# Editing a nanobody against a cupredoxin domain

The starting design was a 124-residue nanobody that lay along a strand of its target, a cupredoxin domain-containing protein from Sphaerotilaceae. All structures and binding effects here were computed, and none has been checked by experiment.

Target sequence: MRRPVSWRRAAALLTLLMAPLGACRAELPGALLVLQNGRISPAQLELPAGQRLKLRLQNKGPGPIEFENLDLRIEKVLAEGGESFVVLAPMRPGRYRFVDEFHPDTGVFDLVIR

Starting nanobody, numbered sequentially along the chain: QVQLVESGGGLVQPGGSLRLSCAASGFTISGYHIGWFRQDPGKEREFVAALYDNKGIRAYADSVKGRFTISRDNAKNTLYLQMNNPKPEDTAVYYCARANRGSPIVLPSYFDYWGQGTQVTVSS

Folding the sequences together gives this model.
């Protein structure tokens, strides 16, 4: 006897804000590194000298990571699910190795500048 | 209509070479992150290599770095994978794929268009 008479409520006609977002291009503003299961993917990036690079880091676990290159003074510690980034100035041609210090046997990433 | 068509697969001997092609239509290849994945039966697709849009950045899986080279020909709207010194573990179906914008290029779930695949078999 206390139930509402109408069980059917029309879904509210919400005006969807169809604002066009200007960033419809599938563009990566840098490079993304996924750290997962003690590995870094991609394991190598190769690019011409003279470019800046933003390396985004996503730690998908399990456990923490420490993304490190001591010669470049880079050390990022991330808990599982953590995200961060580093911005690299243009570098001289060469091979720059980064290691996940929590998984040093497998967690290797090489940056090759040509 | 976006399409990706792989070709150039086949049988190759260890230490030889093979070049895969991916002809793209319905979009301009240089405007997107595009790459190669591979799959063994019963397993998940594995990242192989990718080329970033317009940036000259090439990305490689650990298993193929130093042996495979990704490239493109903008005039032909075609992506390539040069497979040098192939090993038996490189035997797989190879797929060309285009990523969504801003996506991690190593995760298959972030790719919205896929080719039908081409078989590569490396004899042992």
């Amino acid at each position: 006897m206390r139930r509402p008479v109408s069980w059917r409520r029309a879904a509210a006609l919400l005006t969807l804000l169809m604002a066009p977002l200007g960033a419809c291009r599938a563009e990566l503003p840098g490079a993304l590194l996924v750290l997962q299961n003690g590995r870094i993917s991609p394991a190598q990036l190769e690019l011409p000298a003279g470019q800046r690079l933003k390396l985004r880091l996503q730690n998908k676990g399990p456990g923490p990571i420490e993304f490190e290159n001591l010669d470049l003074r880079i050390e990022k510690v991330l808990a599982e699910g953590g995200e961060s980034f580093v911005v690299l100035a243009p570098m001289r041609p060469g091979r720059y190795r980064f290691v996940d210090e929590f998984h040093p046997d497998t967690g290797v990433f090489d940056l090759v500048i040509r | 209509q976006v399409q990706l068509v792989e070709s150039g697969g086949g049988l190759v001997q260890p230490g030889g070479s093979l070049r895969l092609s991916c002809a793209a239509s319905g979009f301009t290849i240089s405007g997107y992150h595009i790459g190669w994945f591979r799959q063994d039966p019963g397993k998940e697709r594995e990242f192989v290599a990718a080329l970033y849009d317009n940036k000259g950045i090439r990305a490689y899986a650990d298993s193929v770095k130093g042996r495979f080279t990704i490239s493109r020909d903008n005039a032909k709207n075609t992506l390539y994978l040069q497979m040098n010194n192939p090993k038996p573990e490189d035997t797989a179906v190879y797929y060309c794929a285009r990523a969504n914008r801003g996506s991690p290029i190593v995760l298959p779930s972030y790719f919205d268009y896929w080719g039908q695949g081409t078989q590569v078999t490396v004899s042992s």

Binder R58 in CDR2 and framework Y60 paired backbone to backbone with target A43, Q44 and E46. Binder F47, A59 and V106 gathered around target P42, I57 rested on target L47, and framework K65 made a salt bridge with target D110.

## P104→G

Binder P104, in CDR3, packed against target L32. With glycine there, predicted binding was much weaker, and the model found no reliable pose. Glycine offers no side chain and loosens the backbone, either of which could have unsettled the loop.

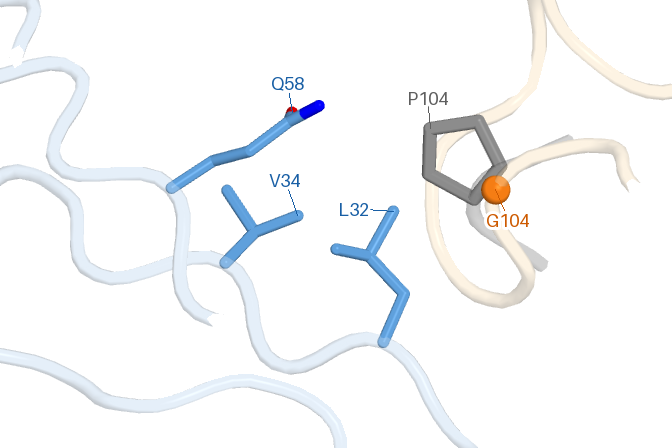
P104→G near target L32, V34 and Q58, with the old side chain in gray, the new one in orange and target residues in blue. The close-ups each come from a single predicted structure, whose polar contacts are dashed; the text goes by what most predictions agree on, which may be fewer bonds.

## Y32→F, R58→K and V106→T

Binder Y32, in CDR1, had no lasting contact, R58 paired with target E46, and V106 touched target S41 and P42. This variant ranked far lower and could not be placed with confidence. Threonine may have been too polar beside P42, but the three edits could not be separated.

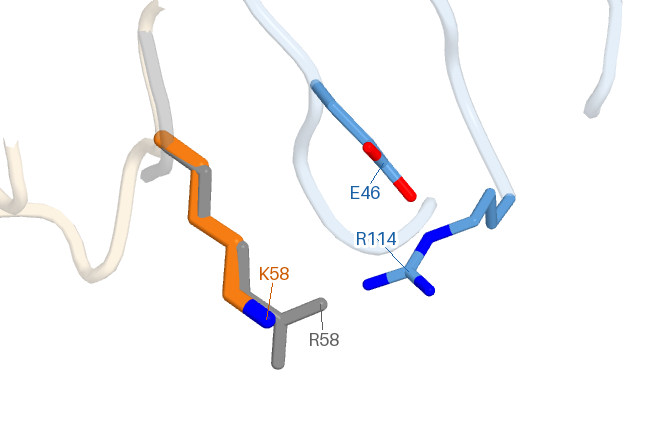
R58→K beside target E46 and R114.

## D53→K and I57→Y

In CDR2, binder D53 made no regular contact, while I57 lay against target L47. The pair was predicted to be strongly deleterious and left the pose uncertain. Tyrosine may have been too bulky, though the charge reversal at 53 could also have contributed.

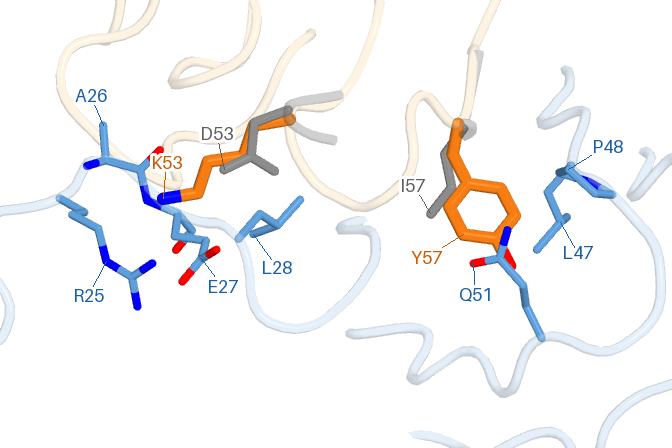
I57→Y and D53→K near target E27, L28, L47, P48 and Q51.

## G102→D

Binder G102, in CDR3, only grazed target R56. The aspartate variant ranked higher and became the best design so far. D102 had no consistent partner, so the contacts did not explain the gain.

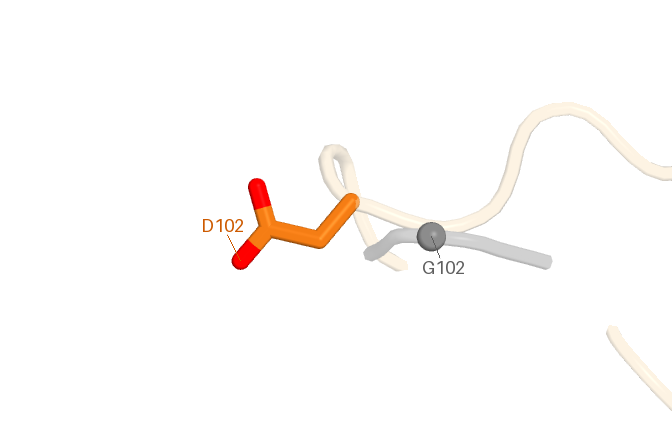
G102→D, with no target residue near enough to draw.

## I57→N

This edit put a polar amide in place of the binder isoleucine that touched target L47. By the model, the variant was far less likely to bind, and no dependable pose emerged. Asparagine is close to isoleucine in size, so the site probably needed hydrophobic character.

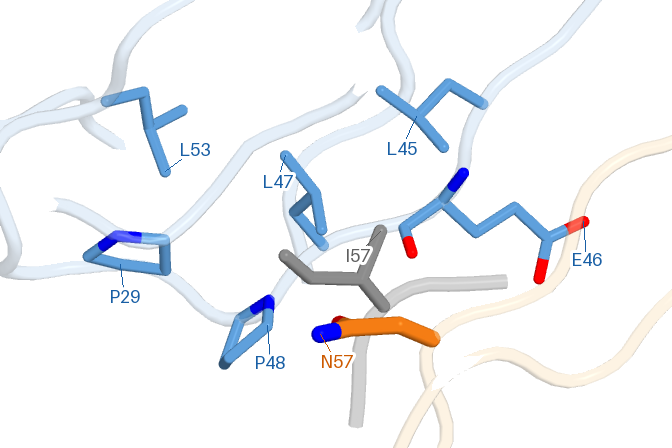
I57→N among target P29, L45, L47 and P48.

## R58→M

Binder R58 packed on target E46 and hydrogen-bonded to its backbone. Methionine brought a predicted loss. It kept both contacts, which suggested that arginine's positive charge was useful beside the glutamate.

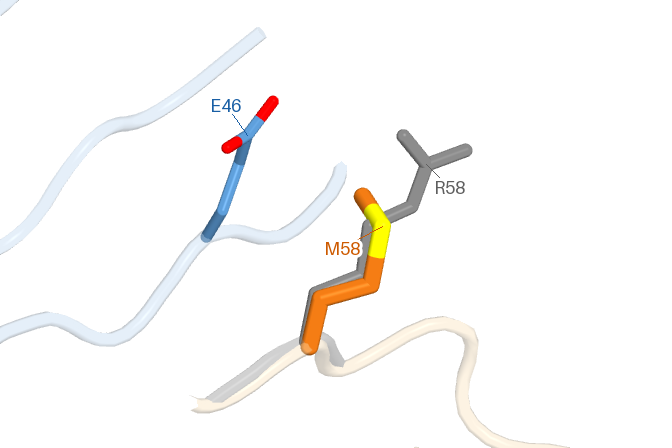
R58→M against target E46.

## L107→E

Binder L107, in CDR3, had no steady hold on the target. Glutamate was predicted to be beneficial and was carried forward with D102. It formed a salt bridge with target K60, plausibly giving an idle position a use.

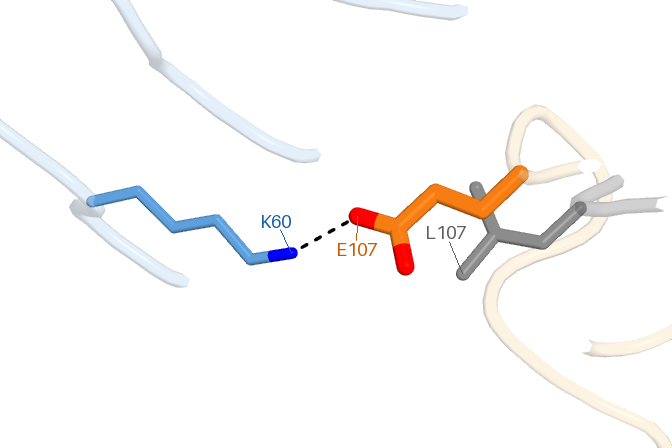
L107→E and target K60.

## R101→T and P104→M

Binder R101 made no persistent contact, while P104 now lay on target L32 and V34. Predicted binding was stronger, and both edits joined the best design so far.

T101 stayed clear, but M104 packed on target A31 and made backbone hydrogen bonds with target G30 and L32. Binder S103 and I105 settled onto those two residues, while Y52 left target A31 and R58 lost its side-chain contacts with target E46. Unlike proline, methionine has a backbone NH to donate, and unlike glycine, it has a side chain to pack. That could explain the gain, although neither edit was tried alone.

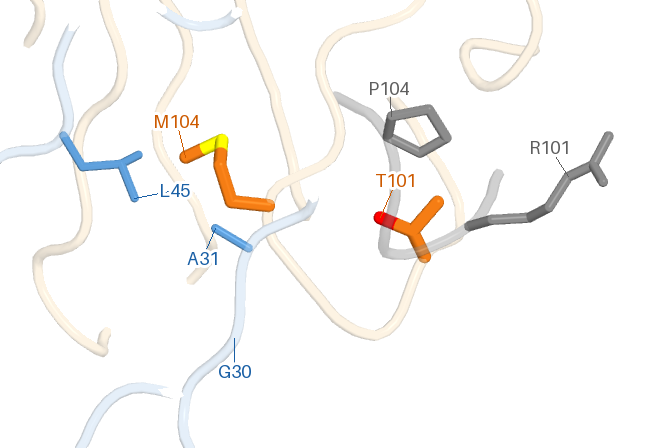
P104→M and R101→T, with target G30, A31 and L45.

## G31→D

Binder G31, in CDR1, had no regular target partner. The edit was predicted to be neutral and was not kept. Aspartate found no partner either, as expected for a position outside the interface.

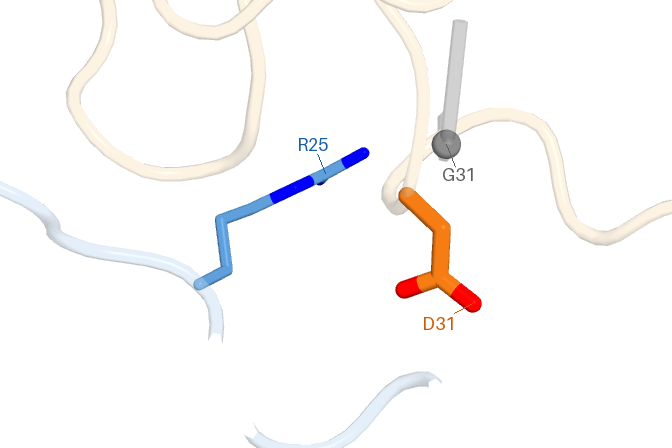
G31→D near target R25.

## D53→S and K55→G

Binder D53 remained out of steady contact, whereas K55 packed on target P29 and hydrogen-bonded to the backbone of target Q51. The variant ranked about level with the best design so far, which stayed in place. Neither new residue engaged the target, but binder R58 regained a salt bridge with target E46 while nearing the like-charged R114. These changes may have balanced out.

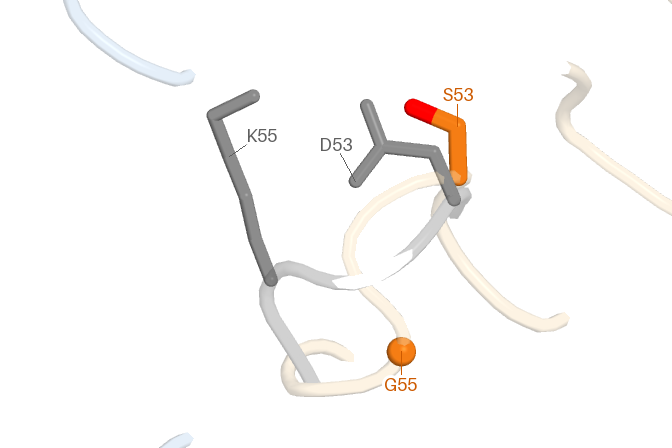
K55→G and D53→S, with no target residue within drawing range.

## G31→D, N54→V and G56→N

Binder G31 and N54 had no stable contacts, and G56 brushed target E46, L47 and P48. Together, the edits made binding less likely in the model. The three positions gained no contacts and the pose shifted, with binder D102 reaching target R8 and M104 replacing S103 on target G30. G31→D had been neutral alone, so the cause probably involved the CDR2 pair in this setting.

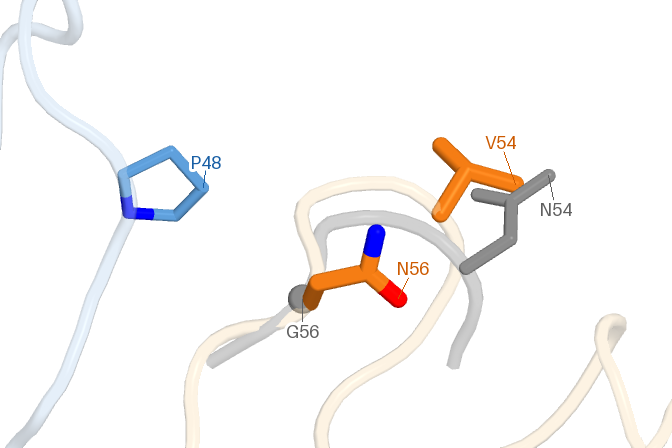
G56→N and N54→V, with target P48.

## G56→D and V106→M

Binder G56 skimmed target E46 to P48, and V106 sat on target P42. The result was a predicted loss. Yet D56 packed on target P48 and made a salt bridge and a backbone hydrogen bond with target R114, while M106 kept P42. Binder R58 came close to R114, and S103 again gave up target G30 to M104. Repulsion between the arginines or methionine's extra bulk may have outweighed the new bonds.

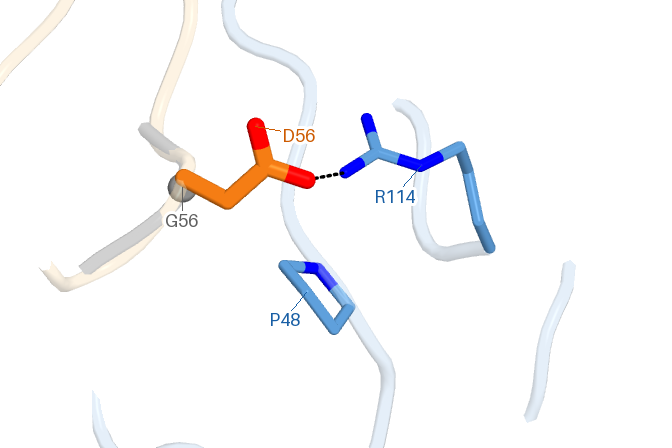
G56→D beside target P48 and R114.

## N54→V, K55→G and G56→N

In this CDR2 stretch, binder N54 was unengaged, K55 touched target P29 and Q51, and G56 made only glancing contact. The variant was more likely to bind, by the model, and all three edits were carried forward.

V54 packed on target E27 and P29, G55 kept the hydrogen bond to Q51, and N56 packed on P48. Binder I57 also reached target L45. The same valine and asparagine had ranked lower alongside K55 and D31, so glycine at 55 may have let the turn bend to seat its neighbors.

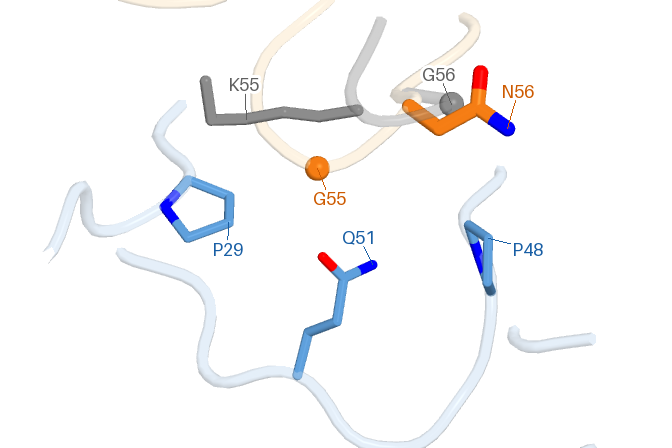
K55→G and G56→N near target P29, P48 and Q51.

## V54→F and G55→V

Binder V54 rested on target E27 and P29, and G55 bonded to target Q51. The double edit ranked lower and was dropped. V55 kept that bond and touched P29, and binder Y60 gained packing on target E46, but F54 lost contact and I57 came off target L45 and L47. A branched residue at 55 may have distorted the turn.

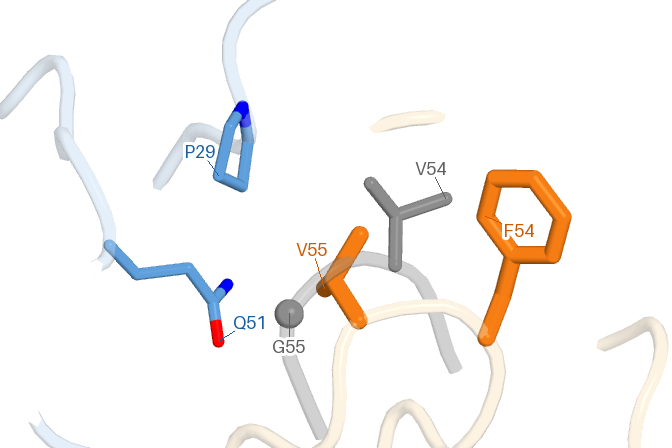
G55→V and V54→F, with target P29 and Q51.

## V54→F

Here only the binder valine on target E27 and P29 was replaced. Predicted binding was essentially unchanged, and valine stayed. F54 covered target E27, L28 and P29, while binder Y60 lost its packing on target Q44. Since phenylalanine was tolerated alone, G55→V was the likelier cause of the preceding loss.

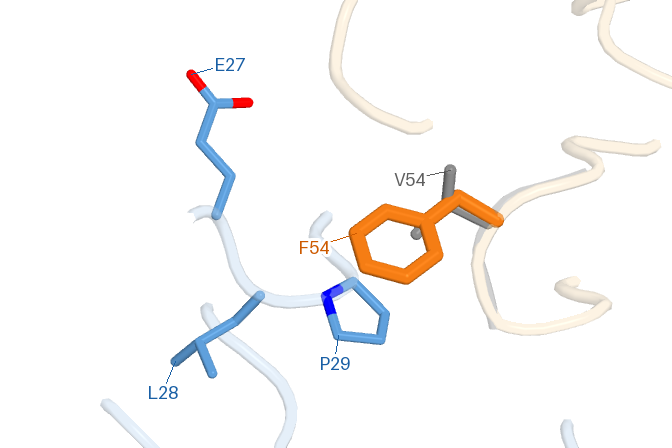
V54→F against target E27, L28 and P29.

## G55→R

Binder G55 contributed only its hydrogen bond to target Q51. With arginine, predicted binding was weaker. R55 kept the bond and packed on target P29, but binder V54 lost P29 and I57 lost target L45. As with valine, a side chain here seemed to displace its neighbors' contacts.

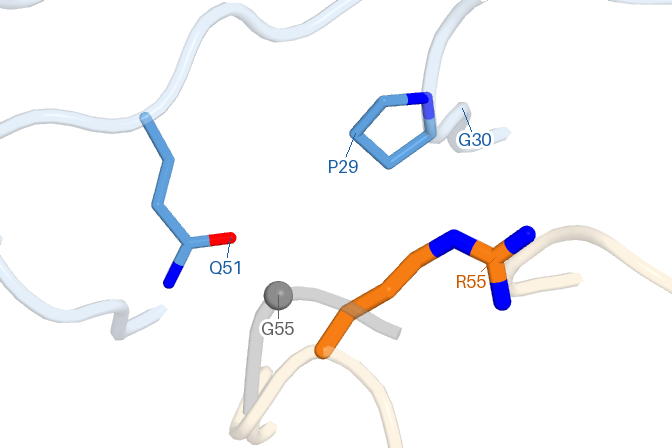
G55→R near target P29, G30 and Q51.

## The final design

The best design overall carried N54→V, K55→G, G56→N, R101→T, G102→D, P104→M and L107→E. It ranked far above the start, with a confidently predicted interface.

Final sequence: QVQLVESGGGLVQPGGSLRLSCAASGFTISGYHIGWFRQDPGKEREFVAALYDVGNIRAYADSVKGRFTISRDNAKNTLYLQMNNPKPEDTAVYYCARANTDSMIVEPSYFDYWGQGTQVTVSS

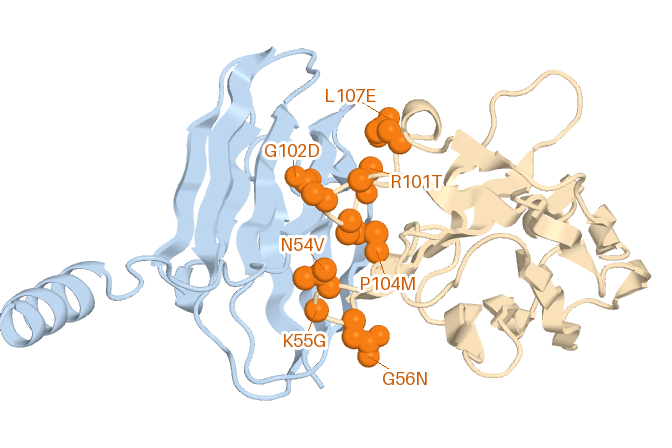
The final complex, with the target in pale blue, the binder in pale orange and the changed side chains as orange spheres.

## What this target wants

The predictions favored backbone pairing along two stretches of the target: binder R58 and Y60 with A43, Q44 and E46, and binder M104 with G30 and L32. Around these, they favored an aliphatic residue at binder 57 against target P29, L45 and L47, and arginine at 58 beside target E46. Binder F47, A59 and V106 enclosed target P42, while D62 and K65 formed salt bridges with target R39 and D110, though none of these five was varied alone.

In CDR2, the preferred combination was a hydrophobic residue at 54, glycine at 55 and asparagine at 56. In CDR3, acidic residues were favored at 102 and 107, although E107 ended up packing on target V34 without its salt bridge to K60.

The predictions argued against glycine at binder 104, asparagine at 57, methionine at 58, and valine or arginine at 55 once its neighbors were seated. An added contact was no guarantee of a predicted gain, especially when it came at the expense of existing packing.